# Fitting a nanobody to a pyrimidine 5'-nucleotidase

An arginine projects from a helix of this Caulobacterales pyrimidine 5'-nucleotidase and meets aspartates on the starting nanobody. Around it lie charged helical surfaces, nonpolar side chains and several loops.

Target sequence: MPDTLSSADLRHVDHWLFDLDDTLYPAETELMDLIRERIGAFIVKVTGLPWEEASQLQRGWLLQHGATLPGVLVDYDIAPAEFLDFVHDVPLDKVPRDPELDAILNILPGRKYVFTNGSAAHAERLLDHIGIADRFEGVFHLEAADLIPKPHPQTYAKMIAHFGIAPTASVFFEDSEKNLEHAAELGMTTVLVGPHAERSTAPHVQYRTHHLTPFLRAAAVKELAR

Starting nanobody: QVQLVESGGGLVQPGGSLRLSCAASGFNFDLYDMNWVRQPPGKGLEWVSDISDFGGDTTYADSVEGRFTIIRDNDKKMVYLQMTSLKTEDTAVYYCARGKYDGYGPYGGGELDYEGQGTQVTVSS

In silico complex, binder last:
């Protein structure tokens, strides 16, 4: 049974971990549509295949590797940066600045981190655009993970070692149930974010919210009232 | 704004058939896997079926395989669920749902980001 926003107890949390895409900004901006179109375009470019066949190839790579880039690298001689720079080259104009989120992150006790399957450059550009870049101790991005994405368990181990965090004193905000499963196994508090979140029945998801900022606002009020 | 609108539900006798429709708008439909999920009375959501963005790969829950067929029409931005040999345990609210894209596609109840308001299917004599 999912808890309501006002009932979340995060008083044990010293480390606040956030996914980037569709989490630190609303999924409704549909920035991922633009990125997905660019991924398709990249595959068409490097393979010469029509769109439908490129899509089928990508699906095979997602099945086998969990992400497009590892698959491209097996079959094609490209630099990872070539792919990453191409696919993230999208306008950000539909992603709003979020001064309320900036303010809330500033007053929440503990340290804040980004844990993303996106590139370092994408994360930097996007966090700066939203206006929240200064609130994070660091970003654990795809390059830091040696191109091994969530939900591979070794990626979480690398992130934990990189930041020096205790999972049992941590909360992880994600728009993906799959990316929360291993976090829950490690003892992290898990929060699913997004338009489907409140209908999730996944047993490893502890809290659910459609929108991040109201959830954090409620958490901040509880922390200040202690 | 992503919208998914289901229709075609109703009351049907055991052994009967229904076809559910889902009209999609507000996103690039051709890029997304699409799903049907259902919520039986007093239970949580159950995944029913998935169809890939290009329409070539379909998967089904064991409980419906062989009886239900998922179909998409990318030109019309429509998803359908053709249900046959309906059983009382198929009674549920049925939702059309969009699959997430984040390096992990659904193979049978993959992750979802949006769903519609649902359409009621009642199988009863």

All structures and outcomes here are computed predictions, untested by experiment. Numbering runs sequentially along each chain, without an antibody scheme, and CDR1 to CDR3 are the nanobody's binding loops. Each step mutates the parent, meaning the best design so far.

## Around the target's R59 and R36

Step 1 combines D33Y in CDR1 with S52Q in CDR2 and is predicted to be severely damaging. In the parent, binder D33 forms a salt bridge with that arginine, target R59, which binder S52 only grazes. The mutant has no reliable placement on the target. Lost charge pairing and added bulk are plausible causes, but the mutations cannot be judged separately.

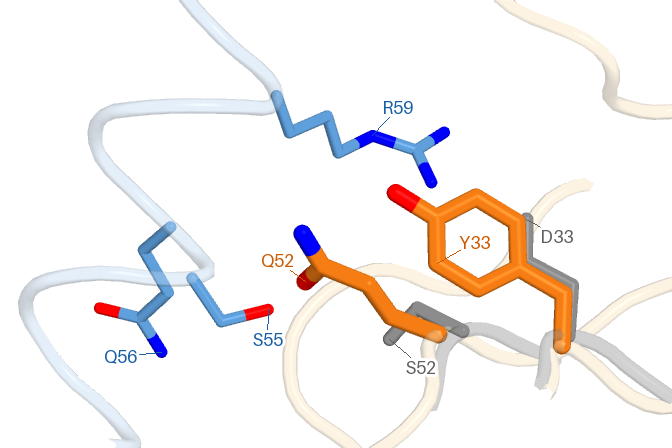
S52Q and D33Y near target S55, Q56 and R59, with old side chains gray, new ones orange and target residues blue. The close-ups each come from a single predicted structure, whose polar contacts are dashed; a bond that most other predictions lack is treated as absent in the text.

Step 2 makes Y32Q, D57S and Y107M, one in each loop, and the prediction is again very damaging. Binder Y32 ordinarily packs against and hydrogen-bonds to target D33 and R36, binder D57 pairs with target R59, and binder Y107 brushes target L62. No dependable pose emerges, perhaps because aromatic surface and a negative charge disappear together.

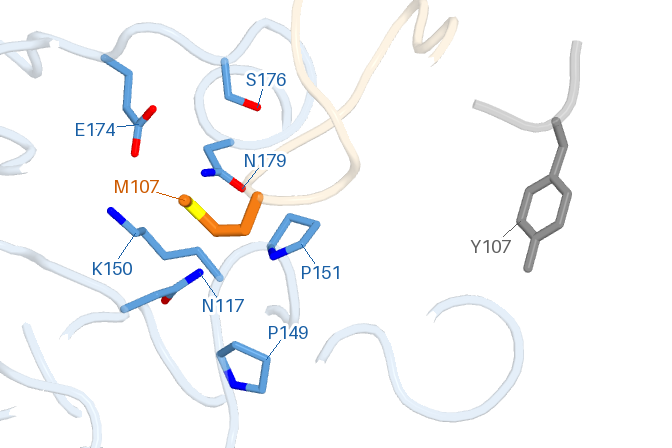
Y107M laid onto the parent's pose, near target N117, P149, K150 and P151.

In step 3, S52E and F54H in CDR2, with D113Y in CDR3, are predicted to do heavy damage. The parent's F54 rests against target E52 and Q56, while its S52 and D113 make only marginal contact. Histidine offers a more polar ring, which may suit that packing less well, but the mutant's position is too uncertain to tell.

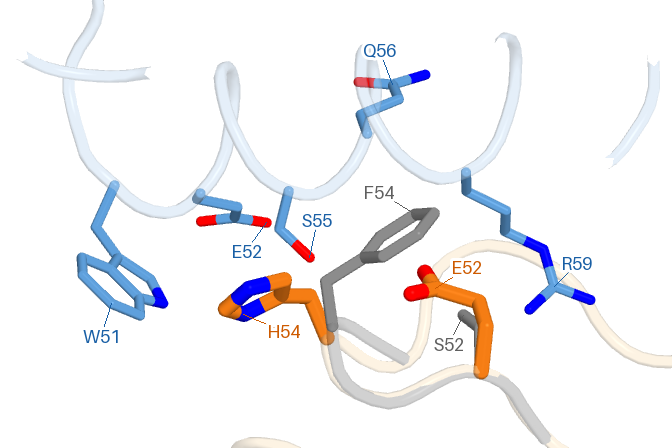
F54H and S52E overlaid on the parent's pose, with target W51, E52, S55, Q56 and R59.

## The target loops at H196 and D175

Step 4, L112F near the end of CDR3, is predicted to be advantageous. The leucine only skims target H196, and the phenylalanine holds no consistent target contact, so the contacts do not explain the gain. The larger ring might support the binder's own loop. L112F is carried forward.

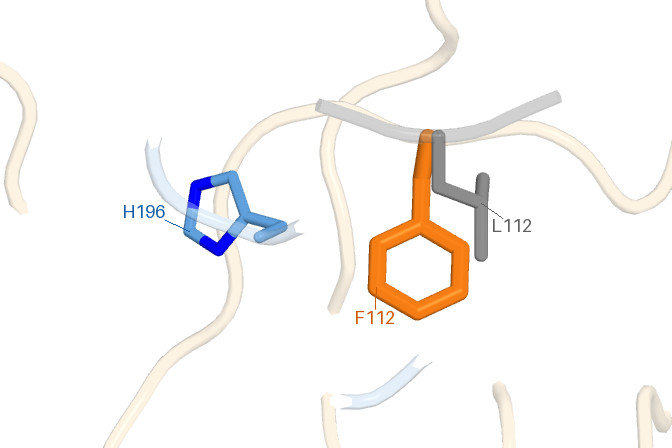
L112F beside target H196.

Step 5 pairs N28S in CDR1 with K100N in CDR3, a combination predicted to be strongly damaging. In this parent, N28 scarcely reaches target E37. Binder K100, however, lies against target D175 and S176, forming a salt bridge to D175 and a hydrogen bond to its backbone. The mutant cannot be placed with confidence, and the lost lysine is the likelier cause.

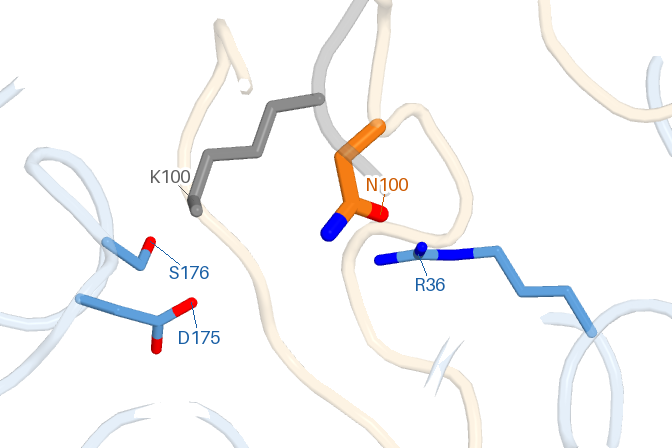
K100N with target R36, D175 and S176.

Step 6 makes K100N alone, and it too is predicted to be severely damaging. This mutation is enough to leave the pose unresolved. Asparagine is short and neutral, so a reasonable inference is that target D175 favors the reach and positive charge of lysine.

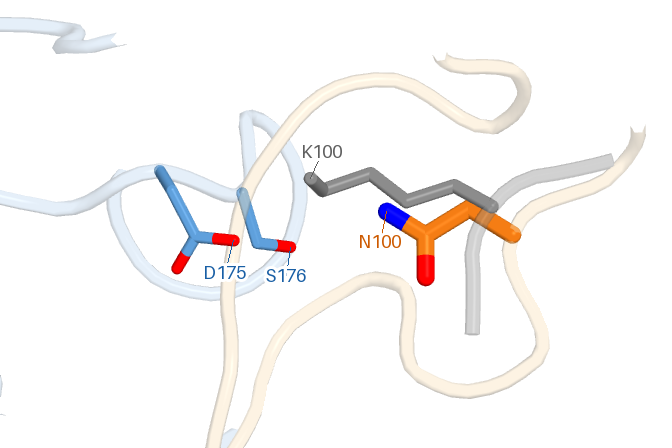
K100N superimposed on the parent's pose, beside target D175 and S176.

## The helical face around W51 and S55

For step 7, L31D, F54M and Y114A together are predicted to be highly damaging. The parent's L31 sits against target R36, E37 and W51, with a backbone hydrogen bond to R36. Its F54 covers target W51, E52 and S55, whereas its Y114 is peripheral. The mutant finds no convincing pose, possibly because it puts a carboxylate near target E37 while thinning the nonpolar cover over W51.

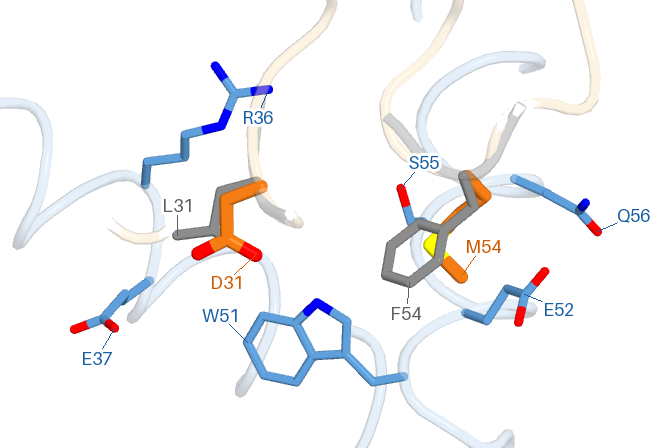
L31D and F54M laid onto the parent's pose, among target R36, E37, W51, E52 and S55.

D53N in CDR2, step 8, is predicted to be tolerated, leaving the design about level. Asparagine keeps the aspartate's hydrogen bond to target S55, suggesting that this contact needs no charge. Elsewhere, binder F54 gains packing with target Q56 and binder R98 pairs with target E30, while binder E111 loses its packing against target S176. The parent stays unchanged.

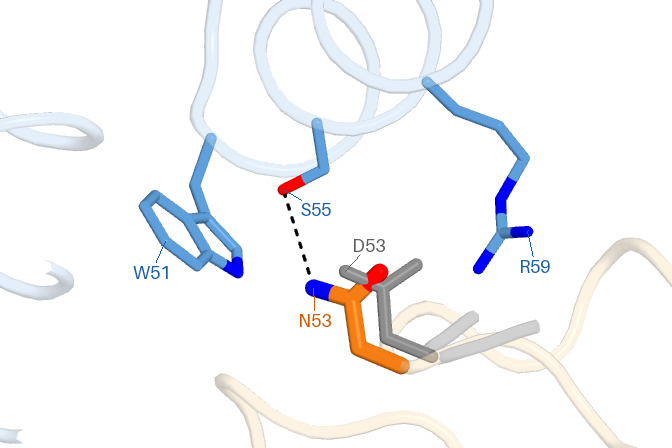
D53N with target W51, S55 and R59.

Step 9 introduces N28Y and D33R in CDR1 and G105Q in CDR3, with severe damage predicted. Binder N28 and G105 have only glancing contacts in the parent, but D33R turns a partner of target R59 into a like charge. Repulsion could explain the lack of a trustworthy pose. Both tested replacements of binder D33 remove its salt bridge, though neither is tested alone.

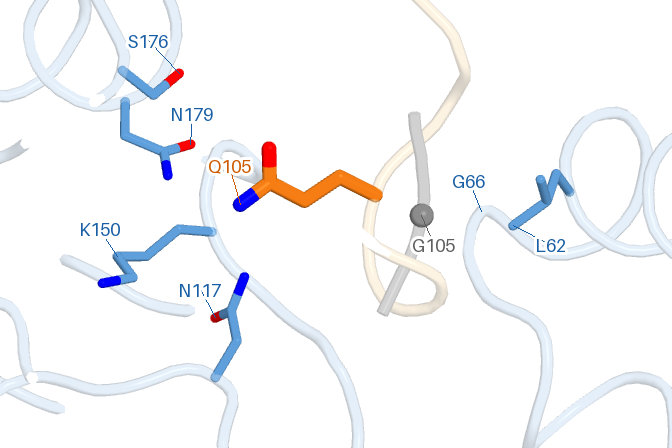
G105Q near target L62, G66, N117 and K150.

Step 10, L31V with D113N, is predicted to be damaging. Binder V31 keeps the backbone hydrogen bond to target R36 and still meets W51, but no longer packs against R36 and E37. Binder N113 remains marginal. Other contacts rearrange: binder D50 pairs with target R59, and binder F54 trades target W51 for Q56. Valine may be too short here, although D113N could contribute.

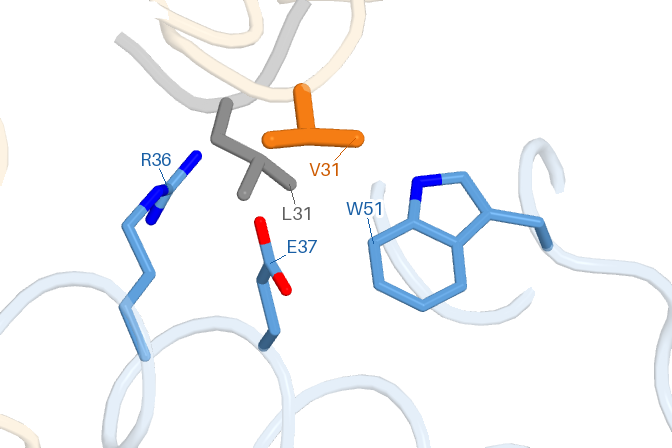
L31V among target R36, E37 and W51.

## The CDR3 tip and the target's H88

Step 11 places Y104E and P106K at the tip of CDR3, and is predicted to be very damaging. The parent's Y104 hydrogen-bonds to target H88 and packs against H88, N117 and G118, while its P106 leans on target L62. The new glutamate only brushes target residues such as I39, L62 and L69, and the lysine grazes target R59 and L62. Charged side chains seem poorly suited to these partly nonpolar surroundings, and losing proline may also loosen the loop.

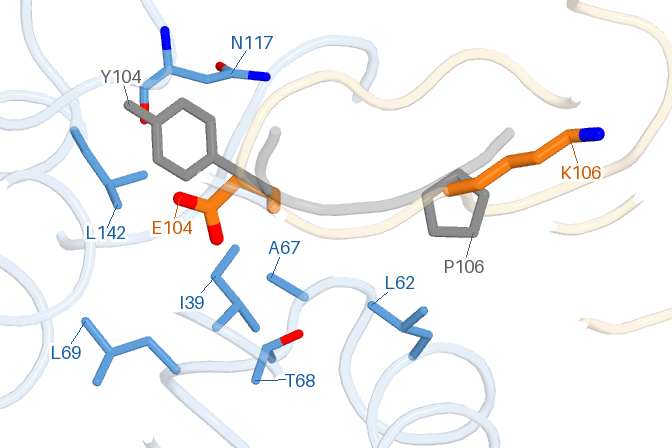
Y104E and P106K near target I39, L62, A67, L69 and N117.

Y104S alone, in step 12, is predicted to be damaging. Serine hydrogen-bonds to the backbone of target K150 but gives up the tyrosine's contacts with H88, N117 and G118. Binder D57 gains a salt bridge to target R59, and binder P106 gains packing against target L63. These apparently cannot replace a ring that both fills space and carries a hydroxyl out to H88.

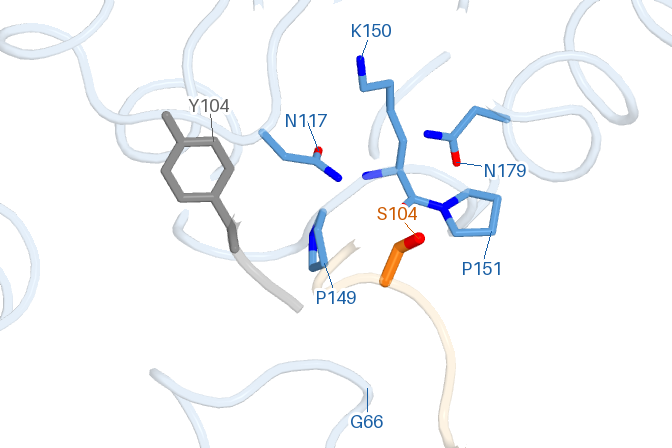
Y104S, with the parent laid onto the new pose, near target N117, P149, K150 and P151.

Step 13 joins N28S in CDR1 to G103L and G109P in CDR3, and is predicted to be strongly advantageous. Binder S28 now hydrogen-bonds to target E37. Where glycine hardly met the target, binder L103 packs against target F83 and H88. Binder P109, like the glycine before it, only grazes target K178.

Binder D30 also gains contact with target W51, while binder K100 loses its packing and binder Y32 its hydrogen bond to target D33. Leucine plausibly fills nonpolar space and proline may stiffen the loop, but no single mutation can take the credit. All three are carried forward.

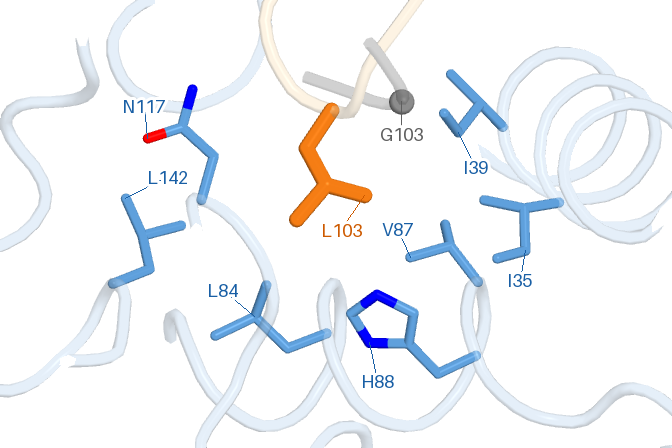
G103L, with the parent overlaid on the new pose, among target I35, I39, L84, V87 and H88.

## The contacts at S55 and K178

In step 14, D53N in CDR2 and G108S in CDR3 are predicted to be advantageous, and both are kept. Binder N53 retains the hydrogen bond to target S55 but drops the salt bridge that D53 makes with target R59 in this parent. Binder position 108 stays in slight contact with target K178.

The pose shifts. Binder V2 meets target E30 and binder S28 hydrogen-bonds to target D33, while binder L31 loses its backbone hydrogen bond to target R36 and its packing against W51. Since D53N alone is neutral in step 8, the gain may reflect G108S, the different parent or their combination.

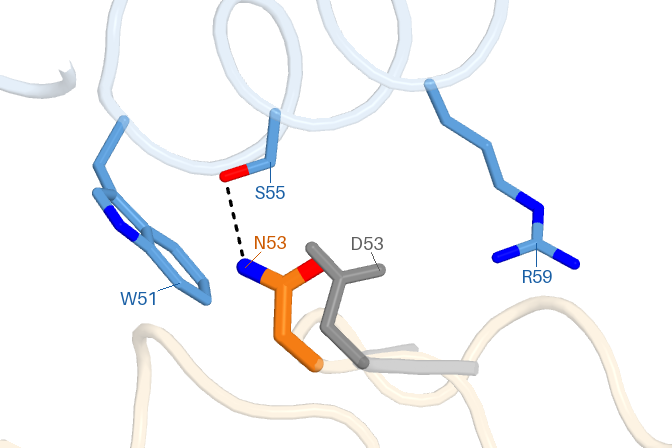
D53N beside target W51, S55 and R59.

## The whole interface

The best design overall comes from step 14 and carries N28S, D53N, G103L, G108S, G109P and L112F. It is predicted to be far better than the start, with a confidently modelled interface.

Final sequence: QVQLVESGGGLVQPGGSLRLSCAASGFSFDLYDMNWVRQPPGKGLEWVSDISNFGGDTTYADSVEGRFTIIRDNDKKMVYLQMTSLKTEDTAVYYCARGKYDLYGPYSPGEFDYEGQGTQVTVSS

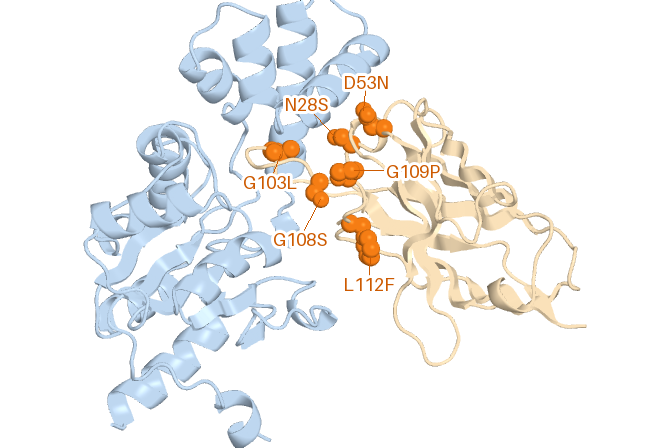
The final complex, with the target pale blue, the binder pale orange and side chains that differ from the start as orange spheres.

The predictions favor a long, positive side chain at binder position 100, facing target D175, and a tyrosine at 104, reaching target H88 and N117. Single mutations support both, as well as phenylalanine at 112, which in the final pose lies against target R199.

Evidence from combined mutations is less direct. It favors acidic residues at binder 33 and 57 around target R59, leucine at 31 and tyrosine at 32 against target R36, and phenylalanine at 54 beside target W51. It also favors leucine at binder 103, which ends up among target M32, I35, R36 and I39. At binder 53, a neutral hydrogen-bonding partner for target S55 appears sufficient.

The predictions argue against shortening binder K100 or Y104 and, more tentatively, against placing positive charge near target R59 or putting charged residues at the binder's packing positions 31, 104 and 106.